The target is a Clostridium protein containing an HNH endonuclease signature motif, possibly just one domain of it: MEKIIDLEKEIMLGDELFKILEMVGDCKKLINKEGLIITVFDNPNLESNFSYGSKNSKTGYYTTIVNGKTQYVHRLVWELFNGAIPEGFEINHIDGNKSNNKLFNLELMTRKENLNEPIRCRRLSKAKKKRCYIIIDGVRIEKFSKEALINYMKKFYGISIVGFFQYGISKKYQDRITEFGYVQ

The starting binder is a nanobody, numbered sequentially along its chain like the target: DVQLVESGGGSVQAGGSLRLSCAASGKIFDNDPVGWFRQAPGKEREGVAAGFLGLGFAYYADSVKGRFTVSLDNAENTVYLQMNSLKPEDTALYYCAARRYSNRVGLSPEGFDYWGQGTQVTVSS

Computed backbone of the complex, before any changes:
Amino acid sequence: MEKIIDLEKEIMLGDELFKILEMVGDCKKLINKEGLIITVFDNPNLESNFSYGSKNSKTGYYTTIVNGKTQYVHRLVWELFNGAIPEGFEINHIDGNKSNNKLFNLELMTRKENLNEPIRCRRLSKAKKKRCYIIIDGVRIEKFSKEALINYMKKFYGISIVGFFQYGISKKYQDRITEFGYVQ
Amino acid sequence: DVQLVESGGGSVQAGGSLRLSCAASGKIFDNDPVGWFRQAPGKEREGVAAGFLGLGFAYYADSVKGRFTVSLDNAENTVYLQMNSLKPEDTALYYCAARRYSNRVGLSPEGFDYWGQGTQVTVSS
Repeated sequence: MEKIIDLEKEIMLGDELFKILEMVGDCKKLINKEGLIITVFDNPNLESNFSYGSKNSKTGYYTTIVNGKTQYVHRLVWELFNGAIPEGFEINHIDGNKSNNKLFNLELMTRKENLNEPIRCRRLSKAKKKRCYIIIDGVRIEKFSKEALINYMKKFYGISIVGFFQYGISKKYQDRITEFGYVQ
Repeated sequence: DVQLVESGGGSVQAGGSLRLSCAASGKIFDNDPVGWFRQAPGKEREGVAAGFLGLGFAYYADSVKGRFTVSLDNAENTVYLQMNSLKPEDTALYYCAARRYSNRVGLSPEGFDYWGQGTQVTVSS
């Protein structure tokens, strides 16, 4: 299981938070929660640029190169803002549109759930979503929704946090969980 | 098909401040490159500040870094250049410039297609 803290390298451009995908010499490659990729050069005589990735014509997924390797944009957006994708899970596009790699359009699904996707995914996309976070064992975990955070904590920590949203952090976990709430 | 009109130039003593405005006729897309350039007598036109202002990214020439700030008012379709701590070497004709349908930006004048008429800034010692 990859630790979420490896994803905390970040930079602000205006009001928008970007995560650093790689740094090579005077060049930084950045991505935000909408799947916007910016390549920034320190030298102003070079042209910085942006994109949403390159479409793979065979699969319809969007990709970009990171450390010499092809990466899926939807997986990068998920992992950088929500943490490692657990074994046996996939990242699904809630609206079915593979070009829409905005974080709020992405969800964690088991292979079994993905095979049944149309109705469940449409219901999830209709829900109003707020980003939320928890700090456990000194590690910050942030997800695009209450449901995403609940699922992550149950799967990786064996902890049900459903009640936390109504009653606060249960006494059983107060030694390990120091903070929890919505991101604004 | 985009017209750019600069204003706000004038004369000021060294150490003073000015704010230039660039009004665009017609829509400039949020992520189109926009910037400010200047040309002093006998010198080539040079980049002052330019970027994807809707994304919060801008380059600044080393000579103005920390003194000048470029910004965008999307509602008014207007670009600003705030110039503080002005020096006599900042004296120049200042141009607003834009490039439509581009996802690339730098400080080279060759990267821009639309230009205003310019507004004069004169800084006396």

All structures and binding outcomes here are model predictions, and experiments might show something different.

The first round makes the mutation F52E in the binder's CDR2, where the phenylalanine rests against target S48, N49 and F50. Compared with the running best, at this point the starting design, the variant is predicted to bind far more weakly. No reliable bound structure emerges. Glutamate probably suits this spot poorly because it removes an aromatic surface and puts a charge, which is costly to strip of water, beside target F50.

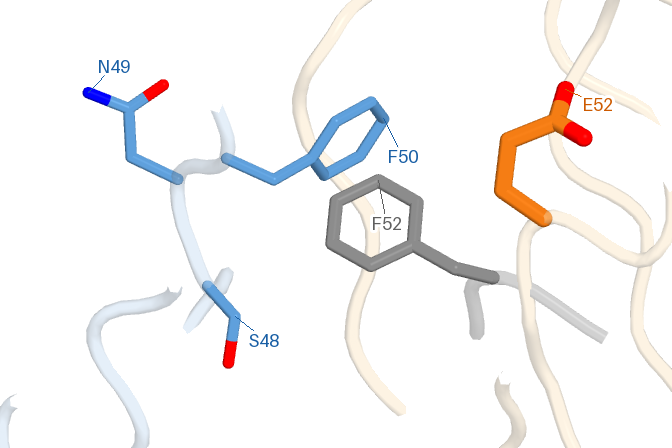
F52E is shown with the old side chain in gray, the new one in orange, and target S48, N49 and F50 in blue. Throughout, dashed lines are the polar contacts of just the one model drawn; the discussion ignores those that don't recur across predictions.

Round 2 tries Y101G in the binder's CDR3, at a tyrosine with no consistent target contact. Predicted binding is far worse than that of the running best, and the variant finds no convincing position on the target. The contacts do not explain this, although glycine might change how the loop folds.

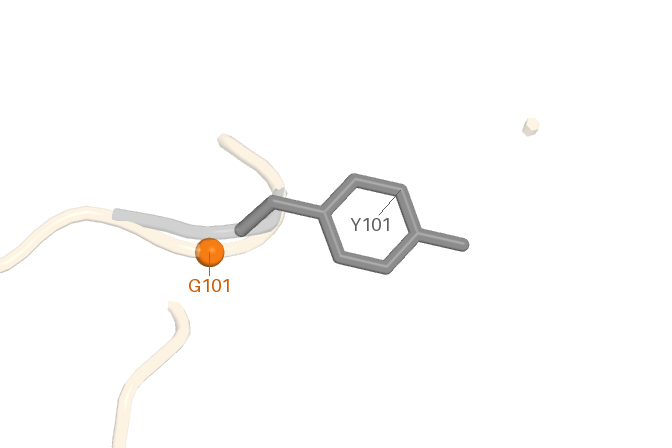
Y101G is overlaid on the earlier design's pose, with no target residue near enough to draw.

Round 3 changes the binder in two places, L55G and Y101N. L55, in CDR2, lies against target L36 and F50, while Y101 makes no lasting contact. The computed outcome is a steep decline in binding, with no dependable pose. Losing leucine would uncover a hydrophobic patch on the target's strands, but its effect cannot be separated from that of Y101N.

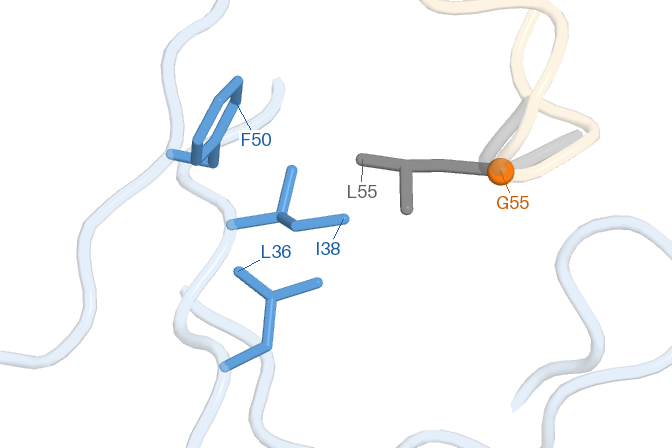
L55G is overlaid on the earlier design's pose beside target L36, I38 and F50.

Round 4 introduces Y59L in CDR2. The tyrosine hydrogen-bonds to target S48 and the backbone of F41 and L46, and it packs against F41, N43, P44 and S48. Against the running best, the variant is expected to bind much more weakly, and its placement is uncertain. Leucine has neither the flat ring nor the hydroxyl, so it probably cannot fit and bond to this target loop as tyrosine does.

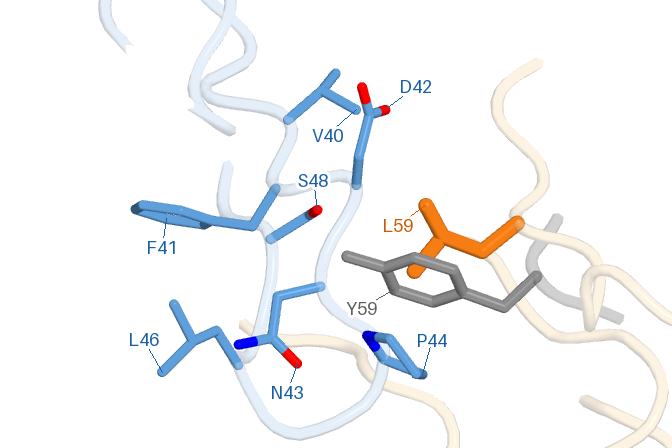
Y59L is shown with target V40, F41, D42, N43, P44, L46 and S48.

Round 5 combines V105T and L107S in CDR3. Binder V105 forms a main-chain hydrogen bond with target S48, and L107 forms one with P44 while also packing against that proline. Modelled binding is much worse than that of the running best, with no trustworthy complex. Both new residues could still make backbone bonds, so the added polarity or lost hydrophobic surface may be responsible. Neither mutation is tested alone.

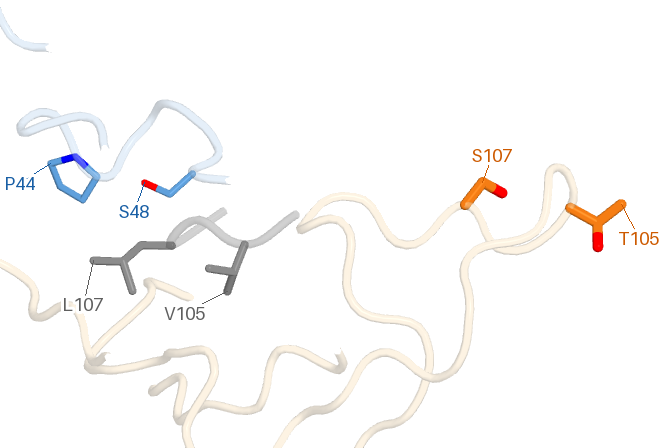
V105T and L107S are overlaid on the earlier design's pose near target P44 and S48.

Round 6 makes G106Y, replacing a CDR3 glycine that only grazes target P44, L46 and E47. The predicted result is a large decline in binding, and no clear pose is found. A bulky ring may crowd the target loop and disturb the backbone bonds made by the binder residues on either side.

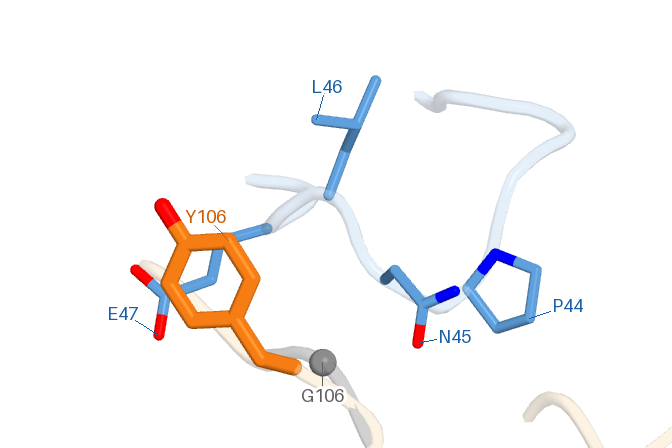
G106Y is overlaid on the earlier design's pose beside target P44, N45, L46 and E47.

Round 7 turns to CDR1 with D30S, at an aspartate that has no regular contact with the target. The variant is predicted to bind more tightly than the running best and takes its place. The serine makes no regular contact either, so the cause is unclear. Removing a negative charge might help near a target surface that carries E47, or it might alter the shape of CDR1.

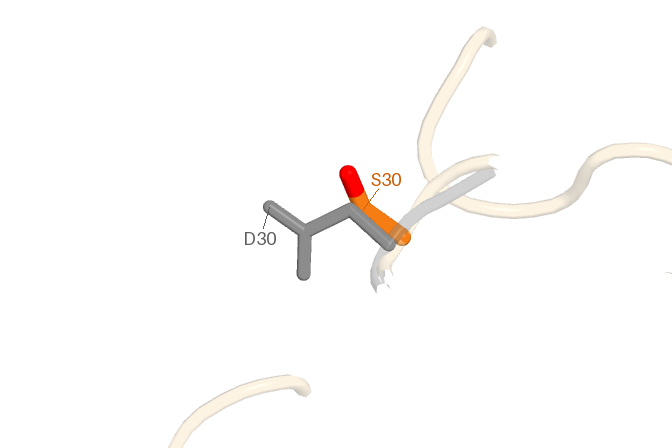
D30S is shown with no target residue close enough to appear.

Round 8, built on the D30S design, pairs N103W with G106W. Binder N103 packs against target F50 and hydrogen-bonds to its backbone through both main chain and side chain, while G106 lightly brushes the target loop. Expected binding falls far below that of the running best, and the complex has no well-defined arrangement. The loss of asparagine's amide and the bulk of the tryptophans are both plausible causes. The earlier G106Y result suggests that a ring at 106 could be enough.

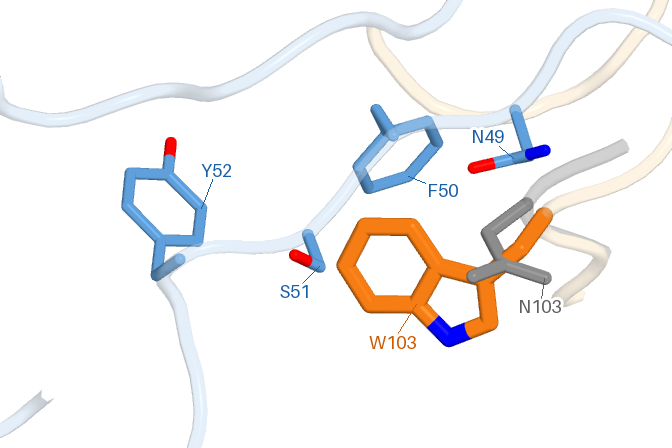
N103W is overlaid on the earlier design's pose near target N49, F50, S51 and Y52.

Round 9 applies Y101G and S108R in CDR3. Y101 has no persistent target contact, and S108 just reaches target N45. The computed outcome is an improvement in binding, and both mutations are carried forward. G101 makes no steady contact, while the longer R108 packs against N45, which may extend the interface along the target loop. Y101G fared badly alone in round 2, so the arginine is a tempting explanation. However, D30S is also present now and S108R is never tested alone, so the credit cannot be assigned.

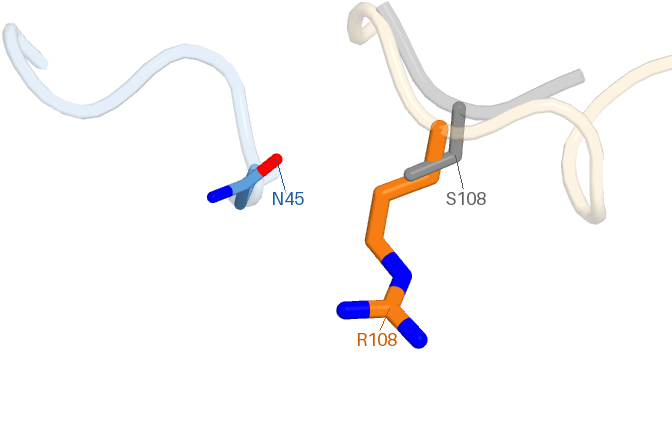
S108R is shown next to target N45.

Round 10 tries G106S, at the glycine that skims target P44, L46 and E47. Relative to the running best, the variant is predicted to bind more tightly, so the serine stays. It packs against target N45 and E47. Elsewhere, binder F57 gains contact with target I38, and Y59 picks up hydrogen bonds to the backbone of N43 and L46. In exchange, Y59 stops packing against F41, and binder R104 loses a salt bridge to E47. A small polar side chain probably fills space beside this loop without the crowding an aromatic ring would cause.

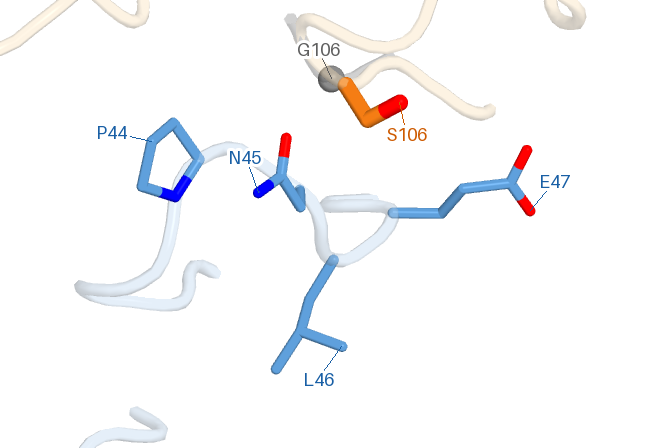
G106S is shown with target P44, N45, L46 and E47.

Round 11 makes Y59F. In the running best, this tyrosine hydrogen-bonds to target S48 and the backbone of F41, N43 and L46, and it packs against N43, P44 and S48. Predicted binding is worse than that of the running best. The phenylalanine keeps only the contact with P44, and binder F52 loses its contact with S48. Since the mutation removes just the hydroxyl, it suggests that this group anchors the residue in the target loop. The ring seems useful too, because phenylalanine still gives a defined pose where leucine, in an earlier design, did not.

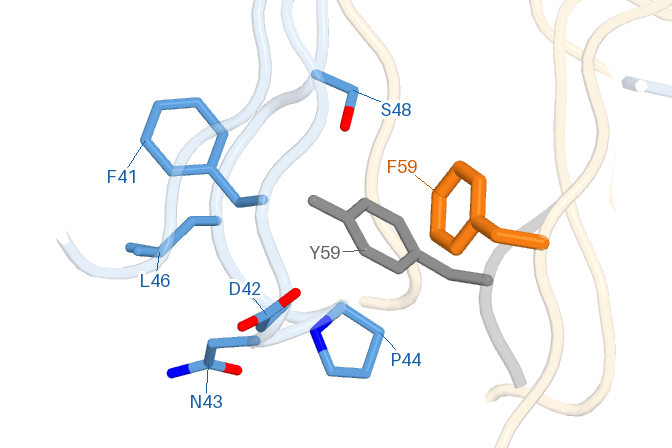
Y59F is shown with target F41, D42, N43, P44, L46 and S48.

Round 12 combines Y59G with V105D, altering that same tyrosine and the valine whose backbone bonds to target S48. The modelled outcome is a sharp decline in binding, without a credible pose. Glycine removes both ring and hydroxyl, while aspartate may be repelled by nearby target E47. Either could account for the result.

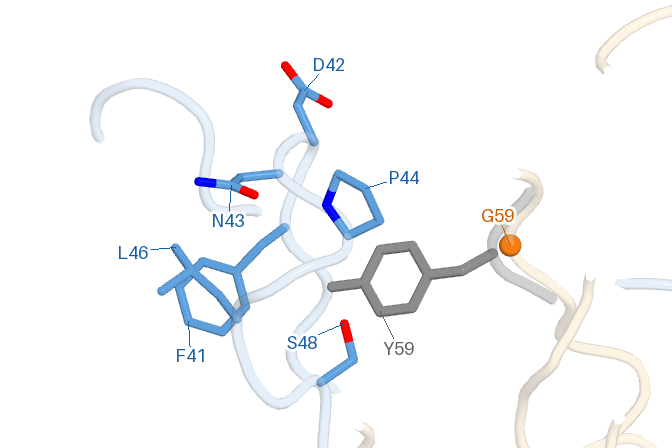
Y59G is overlaid on the earlier design's pose among target F41, D42, N43, P44, L46 and S48.

Round 13 introduces G56N and L107Y. Binder G56, in CDR2, is in faint contact with target L13 and G14, and L107 both packs against P44 and bonds to its backbone. The variant is expected to bind far more weakly than the running best. N56 packs against G14 and Y107 still touches P44, but the backbone bond at 107 is gone. Binder Y59 also loses its bonds to F41 and N43, and F52 loses contact with S48. The larger side chains may shift the binder out of register with the loop, though their separate roles are unknown.

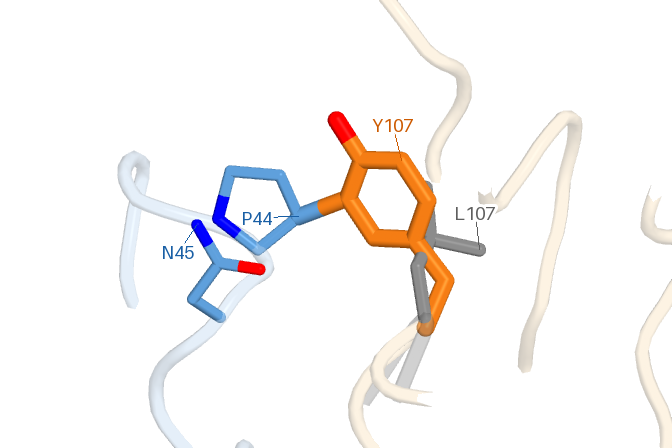
L107Y is shown beside target P44 and N45.

Round 14 pairs G56V with S106L. The glycine sits at the edge of target L13 and G14, and the serine lies against N45 and E47. Computed binding is worse than that of the running best. V56 reaches target L13 and F18, and L106 keeps the serine's partners. Binder L53 now packs against target L36, I38 and F50, but L55 loses L36 and F50, and N31 loses F50. CDR2 appears to rearrange, trading old hydrophobic contacts for new ones, while leucine may suit the polar loop less well than serine. Either mutation could be behind the decline.

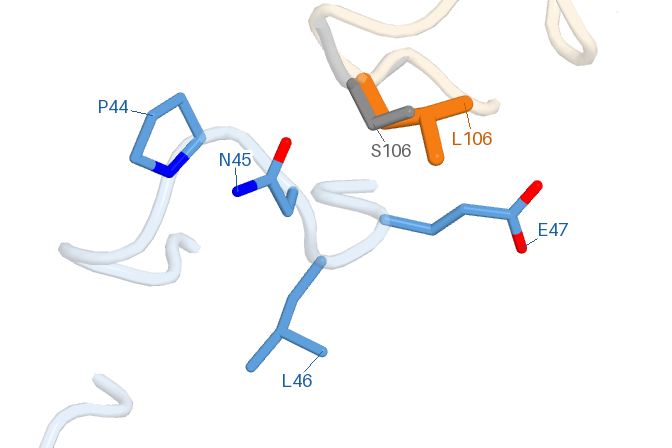
S106L is shown with target P44, N45, L46 and E47.

Round 15 makes R104W in CDR3, where the arginine lies along target E47 and N49. The predicted outcome is a large decline in binding, and the variant cannot be placed with confidence. A flexible, positively charged side chain probably suits these acidic and polar neighbors better than a rigid indole does.

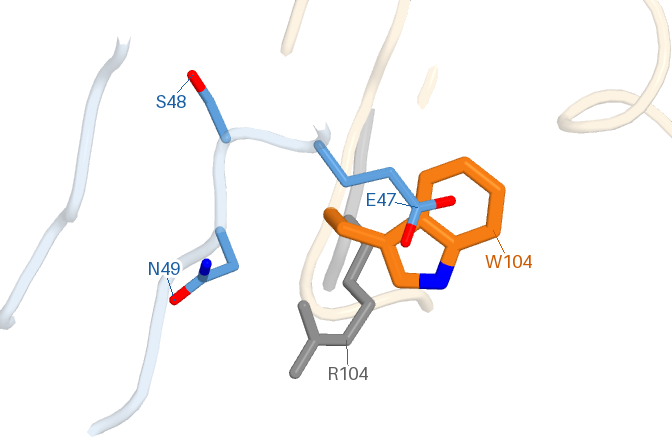
R104W is overlaid on the earlier design's pose near target E47, S48 and N49.

The best design overall comes from round 10 and carries D30S, Y101G, G106S and S108R. It has a confidently modelled interface and is predicted to bind far better than the starting design: DVQLVESGGGSVQAGGSLRLSCAASGKIFSNDPVGWFRQAPGKEREGVAAGFLGLGFAYYADSVKGRFTVSLDNAENTVYLQMNSLKPEDTALYYCAARRGSNRVSLRPEGFDYWGQGTQVTVSS

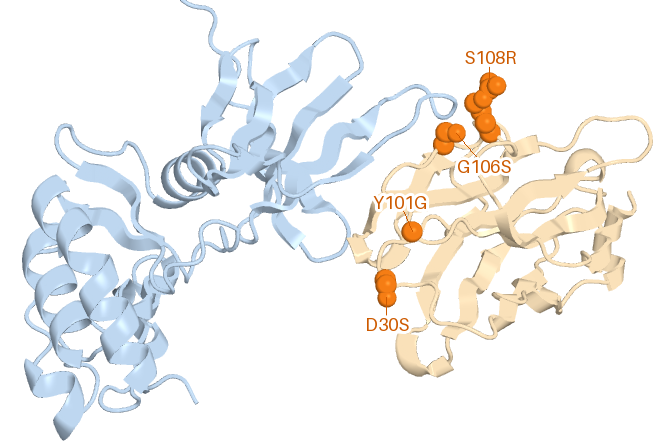
The final complex is shown with the target in pale blue, the binder in pale orange, and the side chains that differ from the start as orange spheres.

The predictions favor a binder that covers the target's hydrophobic strand residues and hydrogen-bonds to the adjoining loop. Binder F52, L55 and F57 supply aromatic and aliphatic surface for target L36, I38, V40 and F50, and Y59 needs its hydroxyl as well as its ring to engage the stretch from F41 to S48. In CDR3, N103, V105 and L107 make backbone bonds to target F50, S48 and P44. Positive side chains appear to suit target E47, with binder R99 forming a salt bridge and R104 lying alongside. Small, polar serine is favored at 106, and the best design also has arginine at 108 against target N45, serine at 30 and glycine at 101.

The predictions argue against an acidic residue at binder position 52, any of the tested replacements for Y59, and bulky rings at 104 or 106. Shrinking L55, enlarging G56 and replacing N103, V105 or L107 also look unfavorable, though that evidence comes only from paired mutations.